Q: How does a nanobody grip a site where basic and acidic side chains sit beside small nonpolar patches? The target is an OsmC-like protein from Cytophagales.

Target sequence: MSKRNVTVRMQADYEYEAANLQGNKVAIDMYDAPNKKAQSPMDLLLSALGGCSAVDAVLMMKKKRKQVEDFFIEVEGTRNDGIPSYYTHIHMHFVLVSPDAKEEEFAKVVALSVDKYCSVASSLKSEITYTSEIRKP

Starting nanobody: QVQLVESGGGLVQPGGSLRLSCAASGSISGLRFVGWYRQAPGEQRESVASMDSGGDLFYADSVKGRFTISRDNAKNTVALQMNSLKPEDTAVYYCHASQREEFRAKYYWGQGTQVTVSS

Predicted complex (target, then binder):
């Protein structure tokens, strides 16, 4: 078993900075939209989920010798109405820009990435669903 | 903004060689993906060779071992060395690139250069 550590340090009343032991940093704030300068904690959950799923999906497509010209994931979380207002459902739409990848093949890779390999997805209690799309360059 | 201009096309005999060059108006060091496509008359455009920012190379099966993609960041160019040319390689060759700006990708195509392989 291994441990991972981050320090989350106050910068202002609604601003924090997280750093890992290597000194890599993420800014966090809880301001309302006109004053936002960084992702909220709830945004960071979605960003972590997308980032975790992305690497495995891209590497699997490259192992299949498919060109990856561009890749992105649109992640949308639905929050319950109560307190705490946690994500009940998160949907992930994977987009691959590729001249030679096929949709059925990419859909299988996305499913493996999210269902089997994504440690962030496995750490959340939210229901997670996904779709996939190939775009030609 | 990046503009791509191809050069080096022409007429060559089967078995010959050509080197295509793609000059970029902006820096190519920031490009995530560079590649060469080709289109023969009446055919769909096809990917020939590509290189991503991580250094991964792709070559179409029809050109493996004969074509080599390279880039020179100092000269701001992308090249395609084409050896052992065949009549089937006759096409217009296009330089292609993608670039990341903030959270947006931008895609660029050159005007194309004609390559004709004929005796």
């Amino acid at each position: 078993m291994s441990k991972r550590n981050v320090t989350v340090r106050m910068q202002a009343d609604y601003e924090y900075e997280a750093a890992n032991l290597q000194g890599n940093k993420v800014a966090i704030d809880m301001y309302d939209a006109p004053n936002k300068k960084a992702q909220s904690p709830m945004d960071l959950l979605l960003s972590a989920l997308g980032g975790c799923s992305a690497v495995d999906a891209v590497l699997m497509m490259k192992k299949k010798r498919k060109q990856v010209e561009d890749f992105f994931i649109e992640v949308e979380g639905t929050r319950n109405d109560g307190i705490p207002s946690y994500y009940t459902h998160i949907h992930m739409h994977f987009v691959l820009v590729s001249p030679d990848a096929k949709e059925e093949e990419f859909a299988k890779v996305v499913a493996l990435s999210v269902d089997k390999y994504c440690s962030v997805a496995s750490s959340l209690k939210s229901e997670i669903t996904y779709t996939s799309e190939i775009r030609k360059p | 903004q990046v503009q791509l201009v191809e050069s080096g096309g022409g007429l060559v005999q089967p078995g010959g060689s050509l080197r295509l060059s793609c000059a970029a108006s902006g820096s190519i060091s920031g490009l995530r993906f560079v590649g060469w496509y080709r289109q023969a008359p009446g055919e769909q455009r096809e990917s020939v060779a590509s290189m991503d920012s991580g250094g991964d190379l792709f070559y179409a099966d029809s050109v493996k071992g004969r074509f080599t993609i390279s880039r020179d960041n100092a000269k701001n160019t992308v090249a395609l060395q084409m050896n052992s040319l065949k009549p089937e390689d006759t096409a217009v060759y296009y330089c292609h690139a993608s670039q990341r700006e903030e959270f947006r990708a931008k895609y660029y195509w050159g005007q194309g250069t004609q390559v004709t392989v004929s005796s």

A: It has to match charges and supply hydrogen bonds to the polar groups it covers. Initially, binder Asp52 and Asp56 pair with target Lys62, while binder Ser47 and Ser50 hydrogen-bond to target Gln67. The binder's Phe33, His96, Ser98 and Tyr107 gather along the target strand carrying Glu69 and Asp70. Numbering is sequential along each chain, with no antibody scheme. Every structure and outcome here is computed, and none is measured.

Q: Is a variant with glycine 30 to serine, leucine 31 to phenylalanine, phenylalanine 58 to tyrosine and tyrosine 107 to phenylalanine better, worse or tied?

A: Better, by prediction, so it becomes the parent sequence, the basis for subsequent comparison. In CDR3, Phe107 lacks the hydroxyl and the hydrogen bond to target Asp70, and its packing shifts from Glu69 and Asp70 to Asp70 and Val97. Binder Tyr37 gains a hydrogen bond to target Glu69. Binder Tyr58 still rests against target Gln67, and the CDR1 substitutions make no lasting contact. A nonpolar ring may suit Val97, but no substitution can take individual credit.

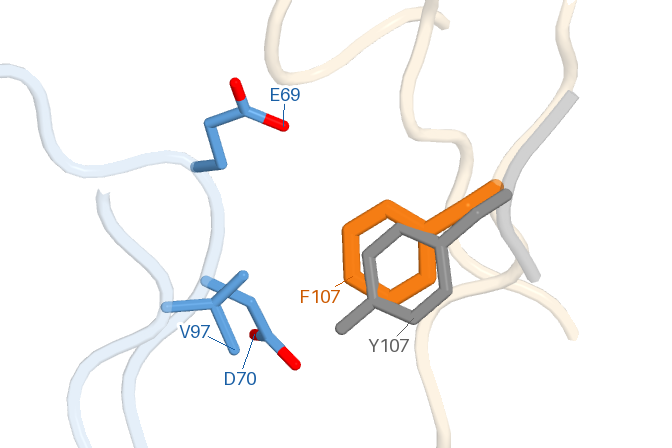
Tyrosine 107 to phenylalanine, with the old side chain gray, the new one orange, and target Glu69, Asp70 and Val97 blue. The close-ups each come from a single predicted structure, whose polar contacts are dashed; the text counts only contacts that most of the models share.

Q: Should I prioritize serine 50 to asparagine with histidine 96 to isoleucine and serine 98 to asparagine?

A: No, predicted binding falls sharply. In the parent sequence, these residues hydrogen-bond to target Gln67, Glu69 and the Glu69 backbone, respectively. Isoleucine cannot replace histidine's bond, and asparagine may be too long, but the variant has no reliable placement to confirm either idea.

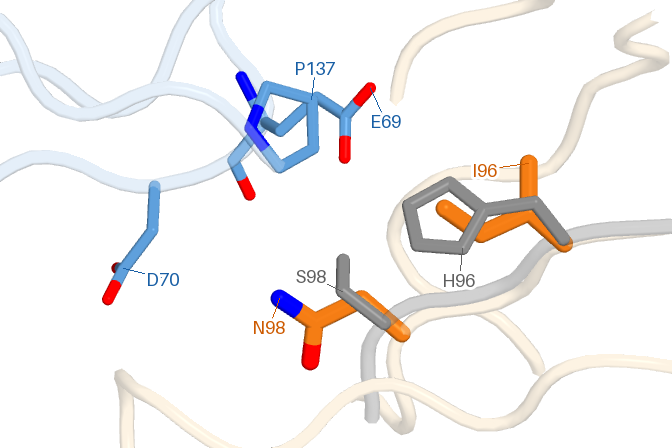
Histidine 96 to isoleucine and serine 98 to asparagine, overlaid on the parent pose near target Glu69, Asp70 and Pro137.

Q: What happens to binding with phenylalanine 33 to asparagine?

A: It is predicted to deteriorate. This CDR1 ring lies against target Gln67 and Glu69, whereas the smaller asparagine reaches only Glu69. Binder Asp56 also loses its salt bridge to target Lys62, and binder Phe107 its contact with target Asp70.

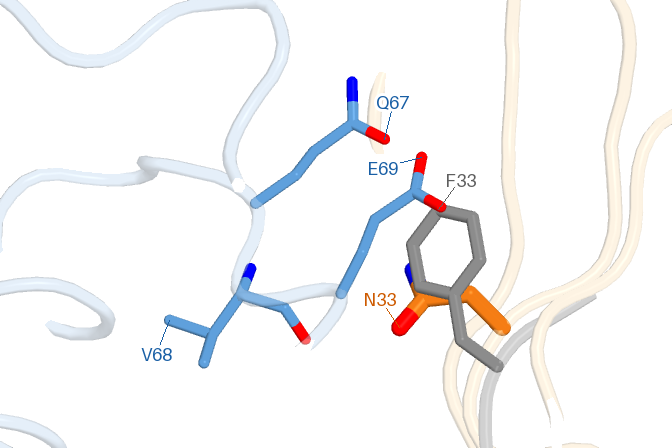
Phenylalanine 33 to asparagine beside target Gln67, Val68 and Glu69.

Q: How would you tag leucine 57 to glycine?

A: Far worse in the prediction, with no dependable pose. This CDR2 leucine has no steady target contact, so lost contacts don't explain it. Glycine may loosen the backbone that positions its neighbours.

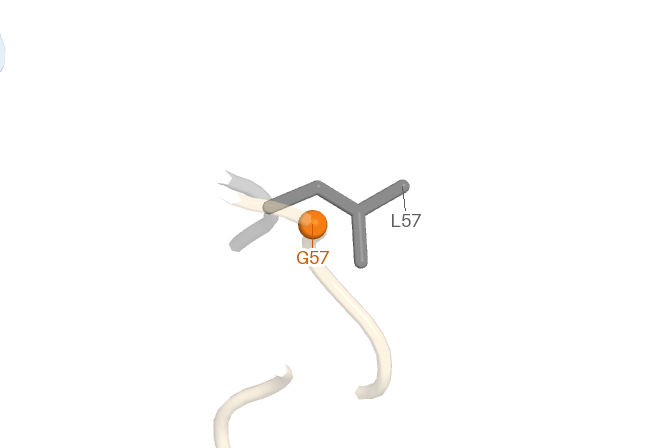
Leucine 57 to glycine, overlaid on the parent pose, with no target residue close enough to draw.

Q: Is phenylalanine 33 to arginine worth prioritizing?

A: No, expected binding drops steeply. Arginine might seem a partner for target Glu69, but the complex becomes uncertain. Its long, charged chain may fit poorly where the ring meets target Gln67 and Glu69.

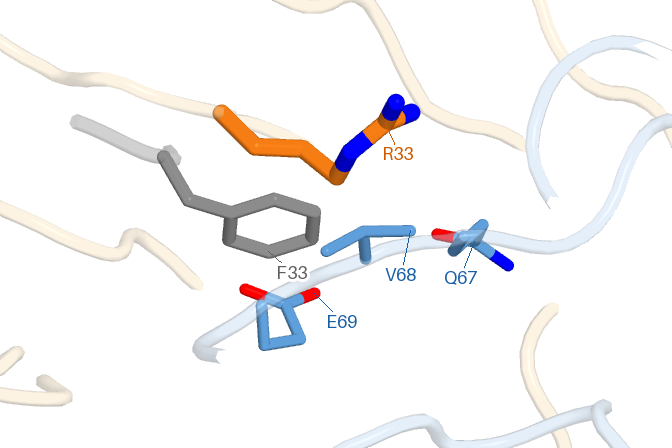
Phenylalanine 33 to arginine beside target Gln67, Val68 and Glu69.

Q: What does alanine 105 to threonine do?

A: Predicted binding improves, and this becomes the parent sequence. The CDR3 alanine only touches target Asp70; threonine keeps that contact and adds a hydrogen bond, plausibly because its hydroxyl suits the carboxylate. Around target Glu69, binder Ser98 gains a hydrogen bond and His96 regains packing, while Tyr37 loses its bond.

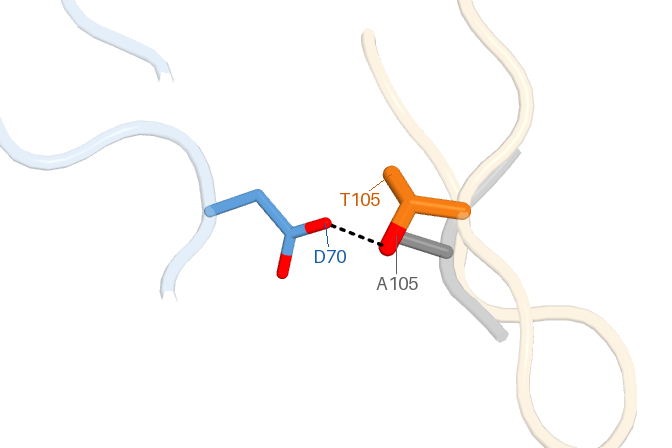
Alanine 105 to threonine beside target Asp70.

Q: Better, worse or tie for tyrosine 59 to arginine?

A: Worse, as modelled. Neither residue at this CDR2 position holds onto the target, so the effect seems indirect. Binder Phe33 loses contact with target Val68, and target Glu69 loses its packing with binder His96 and a hydrogen bond from Ser98, despite regaining one from Tyr37.

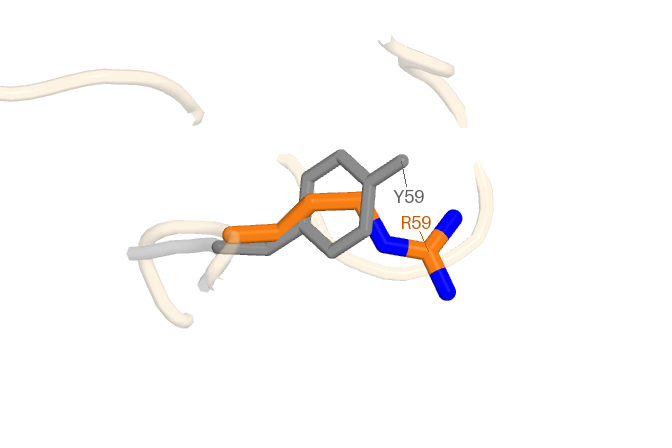
Tyrosine 59 to arginine, with no target residue close enough to draw.

Q: Should I prioritize glutamate 102 to glycine?

A: Yes, predicted binding rises, and the parent sequence takes this substitution. Neither residue makes a stable target contact, and binder Phe33 merely stops touching target Gln67, which leaves the gain unexplained. Removing a negative charge from CDR3 might ease its approach to the acidic strand, or glycine might relax the loop.

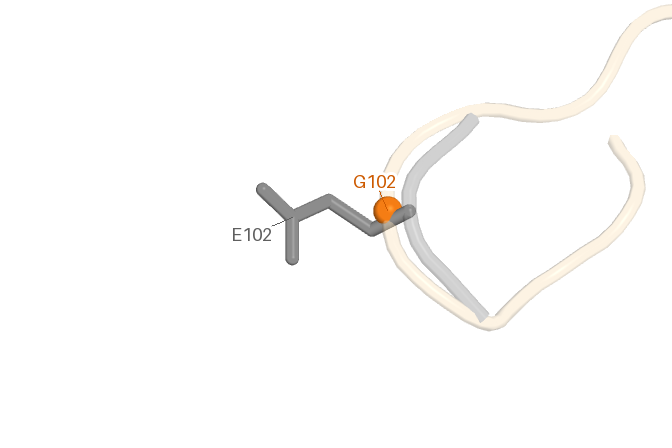
Glutamate 102 to glycine, with no target residue close enough to draw.

Q: What happens with serine 50 to threonine, aspartate 52 to tryptophan and tyrosine 58 to glutamate?

A: Modelled binding deteriorates greatly. The nanobody docks differently, with its Thr50 hydrogen-bonding to target Lys37, its Trp52 leaning on that lysine, and its Glu58 finding no steady partner. These positions give up the salt bridge to target Lys62 and their hold on Gln67, which may help set the original orientation.

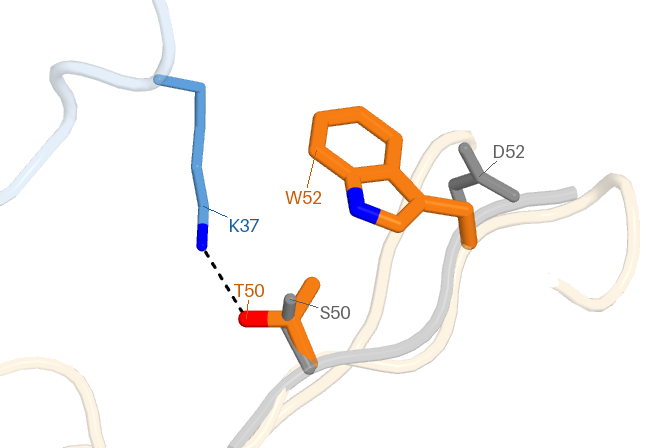
Serine 50 to threonine and aspartate 52 to tryptophan near target Lys37, with the old binder overlaid on the new pose.

Q: How would you tag phenylalanine 33 to isoleucine, tyrosine 58 to serine, arginine 100 to lysine and threonine 105 to histidine together?

A: Far worse, by prediction, and without a trustworthy pose. The variant removes rings that cover target Gln67, Val68 and Glu69. It also alters binder Arg100 and Thr105, which give target Asp70 a salt bridge and a hydrogen bond. Any of these changes could contribute.

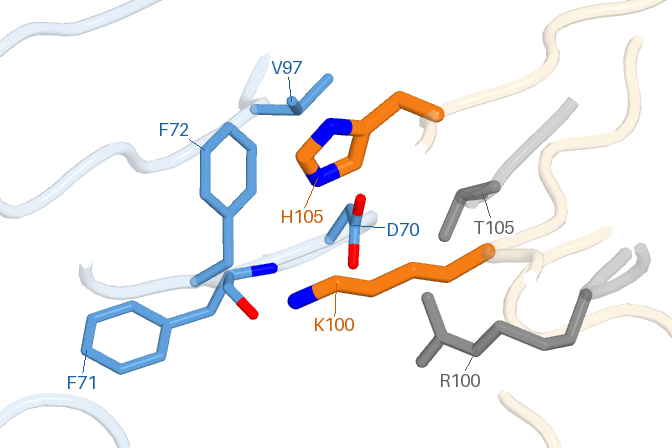
Threonine 105 to histidine and arginine 100 to lysine, overlaid on the parent pose near target Asp70, Phe71, Phe72 and Val97.

Q: On the present parent sequence, does phenylalanine 33 to asparagine deserve priority?

A: Not particularly; predicted binding is about unchanged. Asparagine keeps contact with target Glu69 but not Val68, and binder Asp56 again loses target Lys62. With Thr105 and Gly102 in place, the binder apparently depends less on this ring.

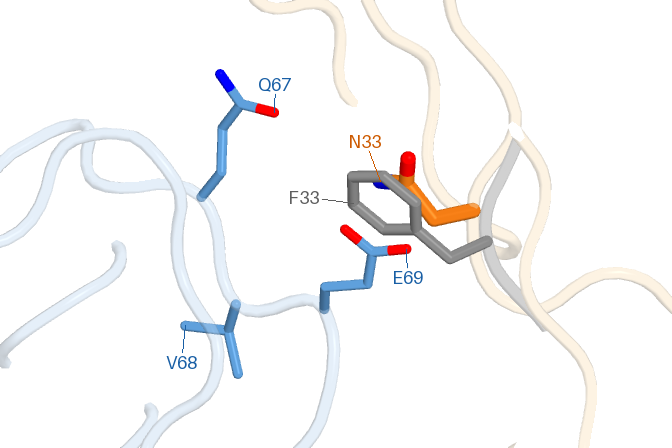
Phenylalanine 33 to asparagine beside target Gln67, Val68 and Glu69.

Q: What if the binder carries phenylalanine 107 to arginine?

A: Binding is expected to weaken. Arginine still lies against target Glu69 and Val97 and also reaches Pro137, but forms no salt bridge. Placing a charge against nonpolar residues may cost more than the added contact returns.

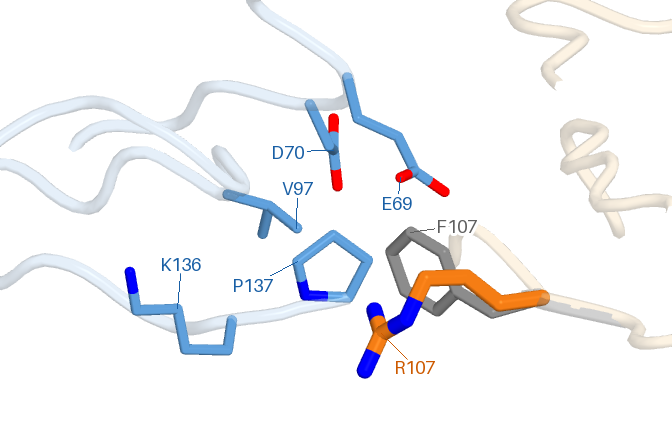
Phenylalanine 107 to arginine among target Glu69, Asp70, Val97, Lys136 and Pro137.

Q: Better, worse or tie for phenylalanine 33 to glycine with aspartate 52 to asparagine and arginine 100 to tyrosine?

A: Much worse, as computed, with no credible docking. The variant removes the charges that pair with target Lys62 and Asp70, along with the ring over target Val68 and Glu69. Losing salt bridges at both ends of the site is a plausible cause, though the effects cannot be separated.

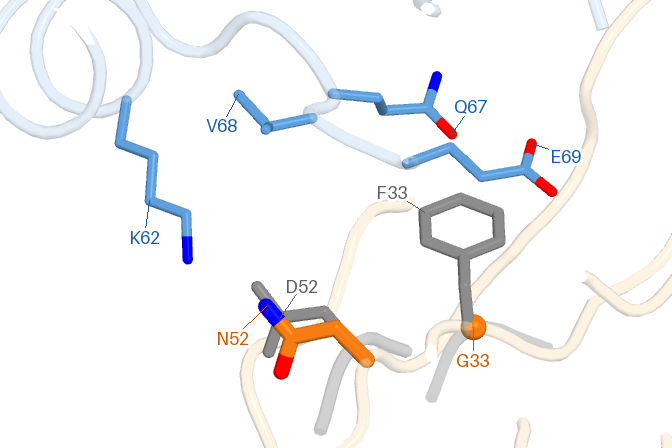
Aspartate 52 to asparagine and phenylalanine 33 to glycine, overlaid on the parent pose near target Lys62, Gln67, Val68 and Glu69.

Q: Should I prioritize serine 98 to glutamine?

A: No, predicted binding falls heavily. The small CDR3 serine nestles against target Glu69 and hydrogen-bonds to it. Glutamine is also polar, yet yields no convincing pose, suggesting too little room for its length.

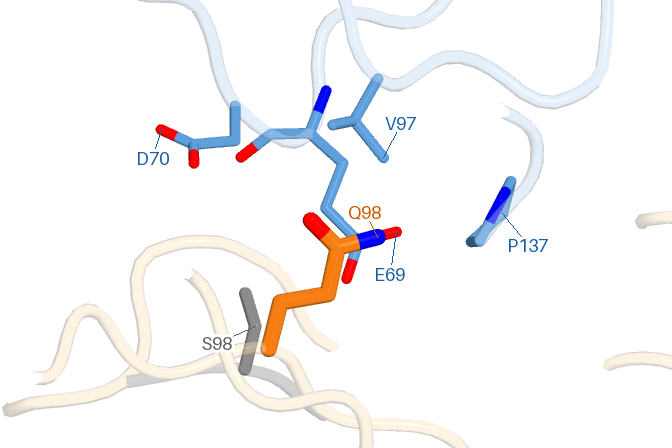
Serine 98 to glutamine, overlaid on the parent pose near target Glu69, Asp70, Val97 and Pro137.

Q: What happens with tyrosine 58 to tryptophan?

A: Predicted binding stays roughly level, so the parent sequence keeps tyrosine. Tryptophan preserves the packing against target Gln67 and adds hydrogen bonds to target Asp100 and the Arg65 backbone. Those bonds may do little more than replace bonds to water.

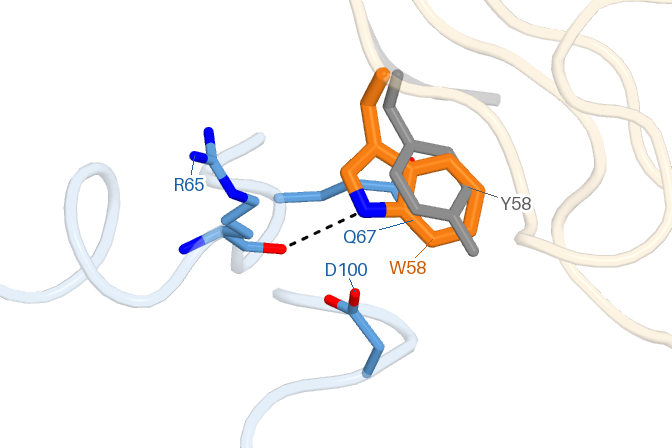
Tyrosine 58 to tryptophan beside target Arg65, Gln67 and Asp100.

Q: How would you tag phenylalanine 33 to asparagine combined with valine 34 to isoleucine and glutamate 101 to valine?

A: Better in the prediction, and all three enter the parent sequence. Binder Asn33 keeps target Glu69 but not Val68, while positions 34 and 101 have no steady contact before or after. Binder Arg32 now forms a salt bridge with target Asp70 and a hydrogen bond to the Glu69 backbone, and binder Tyr37 bonds to Glu69 again. These gains may outweigh losing the binder's Asp56 salt bridge and His96 packing. Since Asn33 alone ties on the same parent, the improvement seems to need at least one companion substitution.

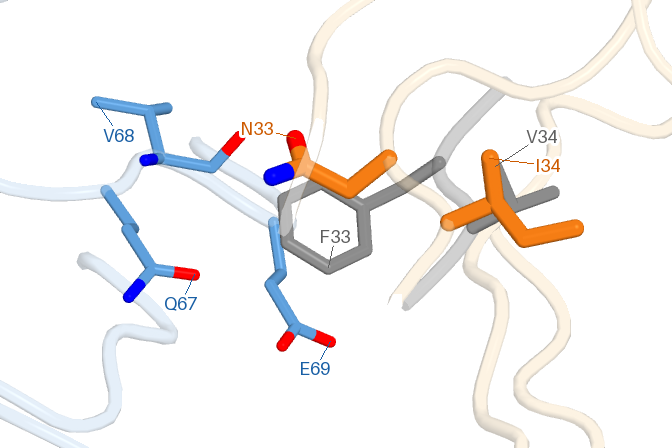
Phenylalanine 33 to asparagine and valine 34 to isoleucine near target Gln67, Val68 and Glu69.

Q: Is histidine 96 to tyrosine one to prioritize?

A: No, expected binding falls a long way, and the nanobody's placement becomes unreliable. Histidine hydrogen-bonds to target Glu69. Tyrosine carries its donor farther out on a larger ring, which may overshoot the carboxylate or crowd it.

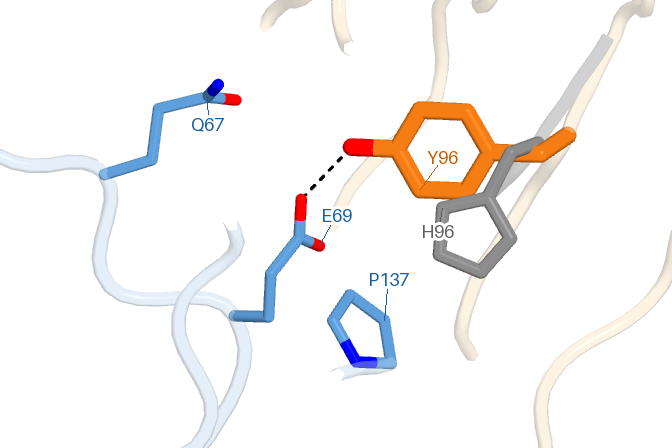
Histidine 96 to tyrosine near target Gln67, Glu69 and Pro137.

Q: What happens with tyrosine 58 to phenylalanine, histidine 96 to arginine and phenylalanine 107 to threonine?

A: Predicted binding deteriorates severely, leaving no pose to trust. In the parent sequence, Tyr58 covers target Arg65, Lys66 and Gln67, His96 bonds to target Glu69, and Phe107 spans target Glu69, Asp70 and Val97. Every variant replacing His96 fares badly, which makes that substitution a suspect, but it is not isolated here.

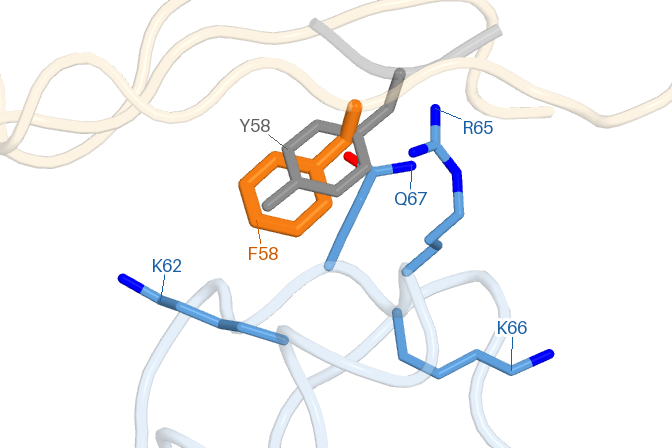
Tyrosine 58 to phenylalanine near target Lys62, Arg65, Lys66 and Gln67.

Q: Which design comes out best overall?

A: The parent sequence that gains Asn33, Ile34 and Val101, on top of Ser30, Phe31, Tyr58, Gly102, Thr105 and Phe107. Its predicted binding is far better than the starting nanobody's, and its interface is modelled with confidence.

Final sequence: QVQLVESGGGLVQPGGSLRLSCAASGSISSFRNIGWYRQAPGEQRESVASMDSGGDLYYADSVKGRFTISRDNAKNTVALQMNSLKPEDTAVYYCHASQRVGFRTKFYWGQGTQVTVSS

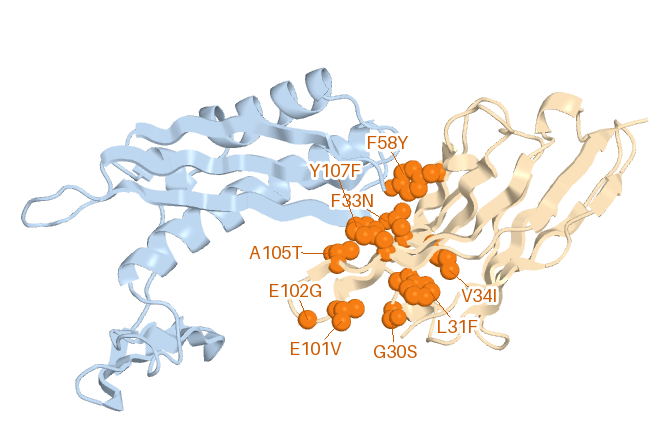
The whole final complex, with the target pale blue, the binder pale orange and side chains that differ from the start as orange spheres.

Q: So what does this target want from a binder?

A: The predictions favor well-fitted polar partners around target Glu69 and Asp70: histidine at binder position 96, a small serine at 98, hydroxyls from Tyr37 and Thr105, and positive charge from Arg32. Across the site, they favor keeping binder Asp52 opposite target Lys62, and binder Ser47 and Ser50 beside target Gln67. Packing comes from an aromatic ring at binder position 58 against the target loop, Phe107 against target Val97, and framework Tyr37 and Trp109 against target Pro137. Binder position 33 takes phenylalanine or, depending on the surrounding sequence, asparagine.

On the binder, the predictions argue against arginine at 33, 59 or 107, bulkier residues at 96 or 98, and glycine at 57. Positions without direct contact matter too, and the favored design has shed both glutamates at 101 and 102.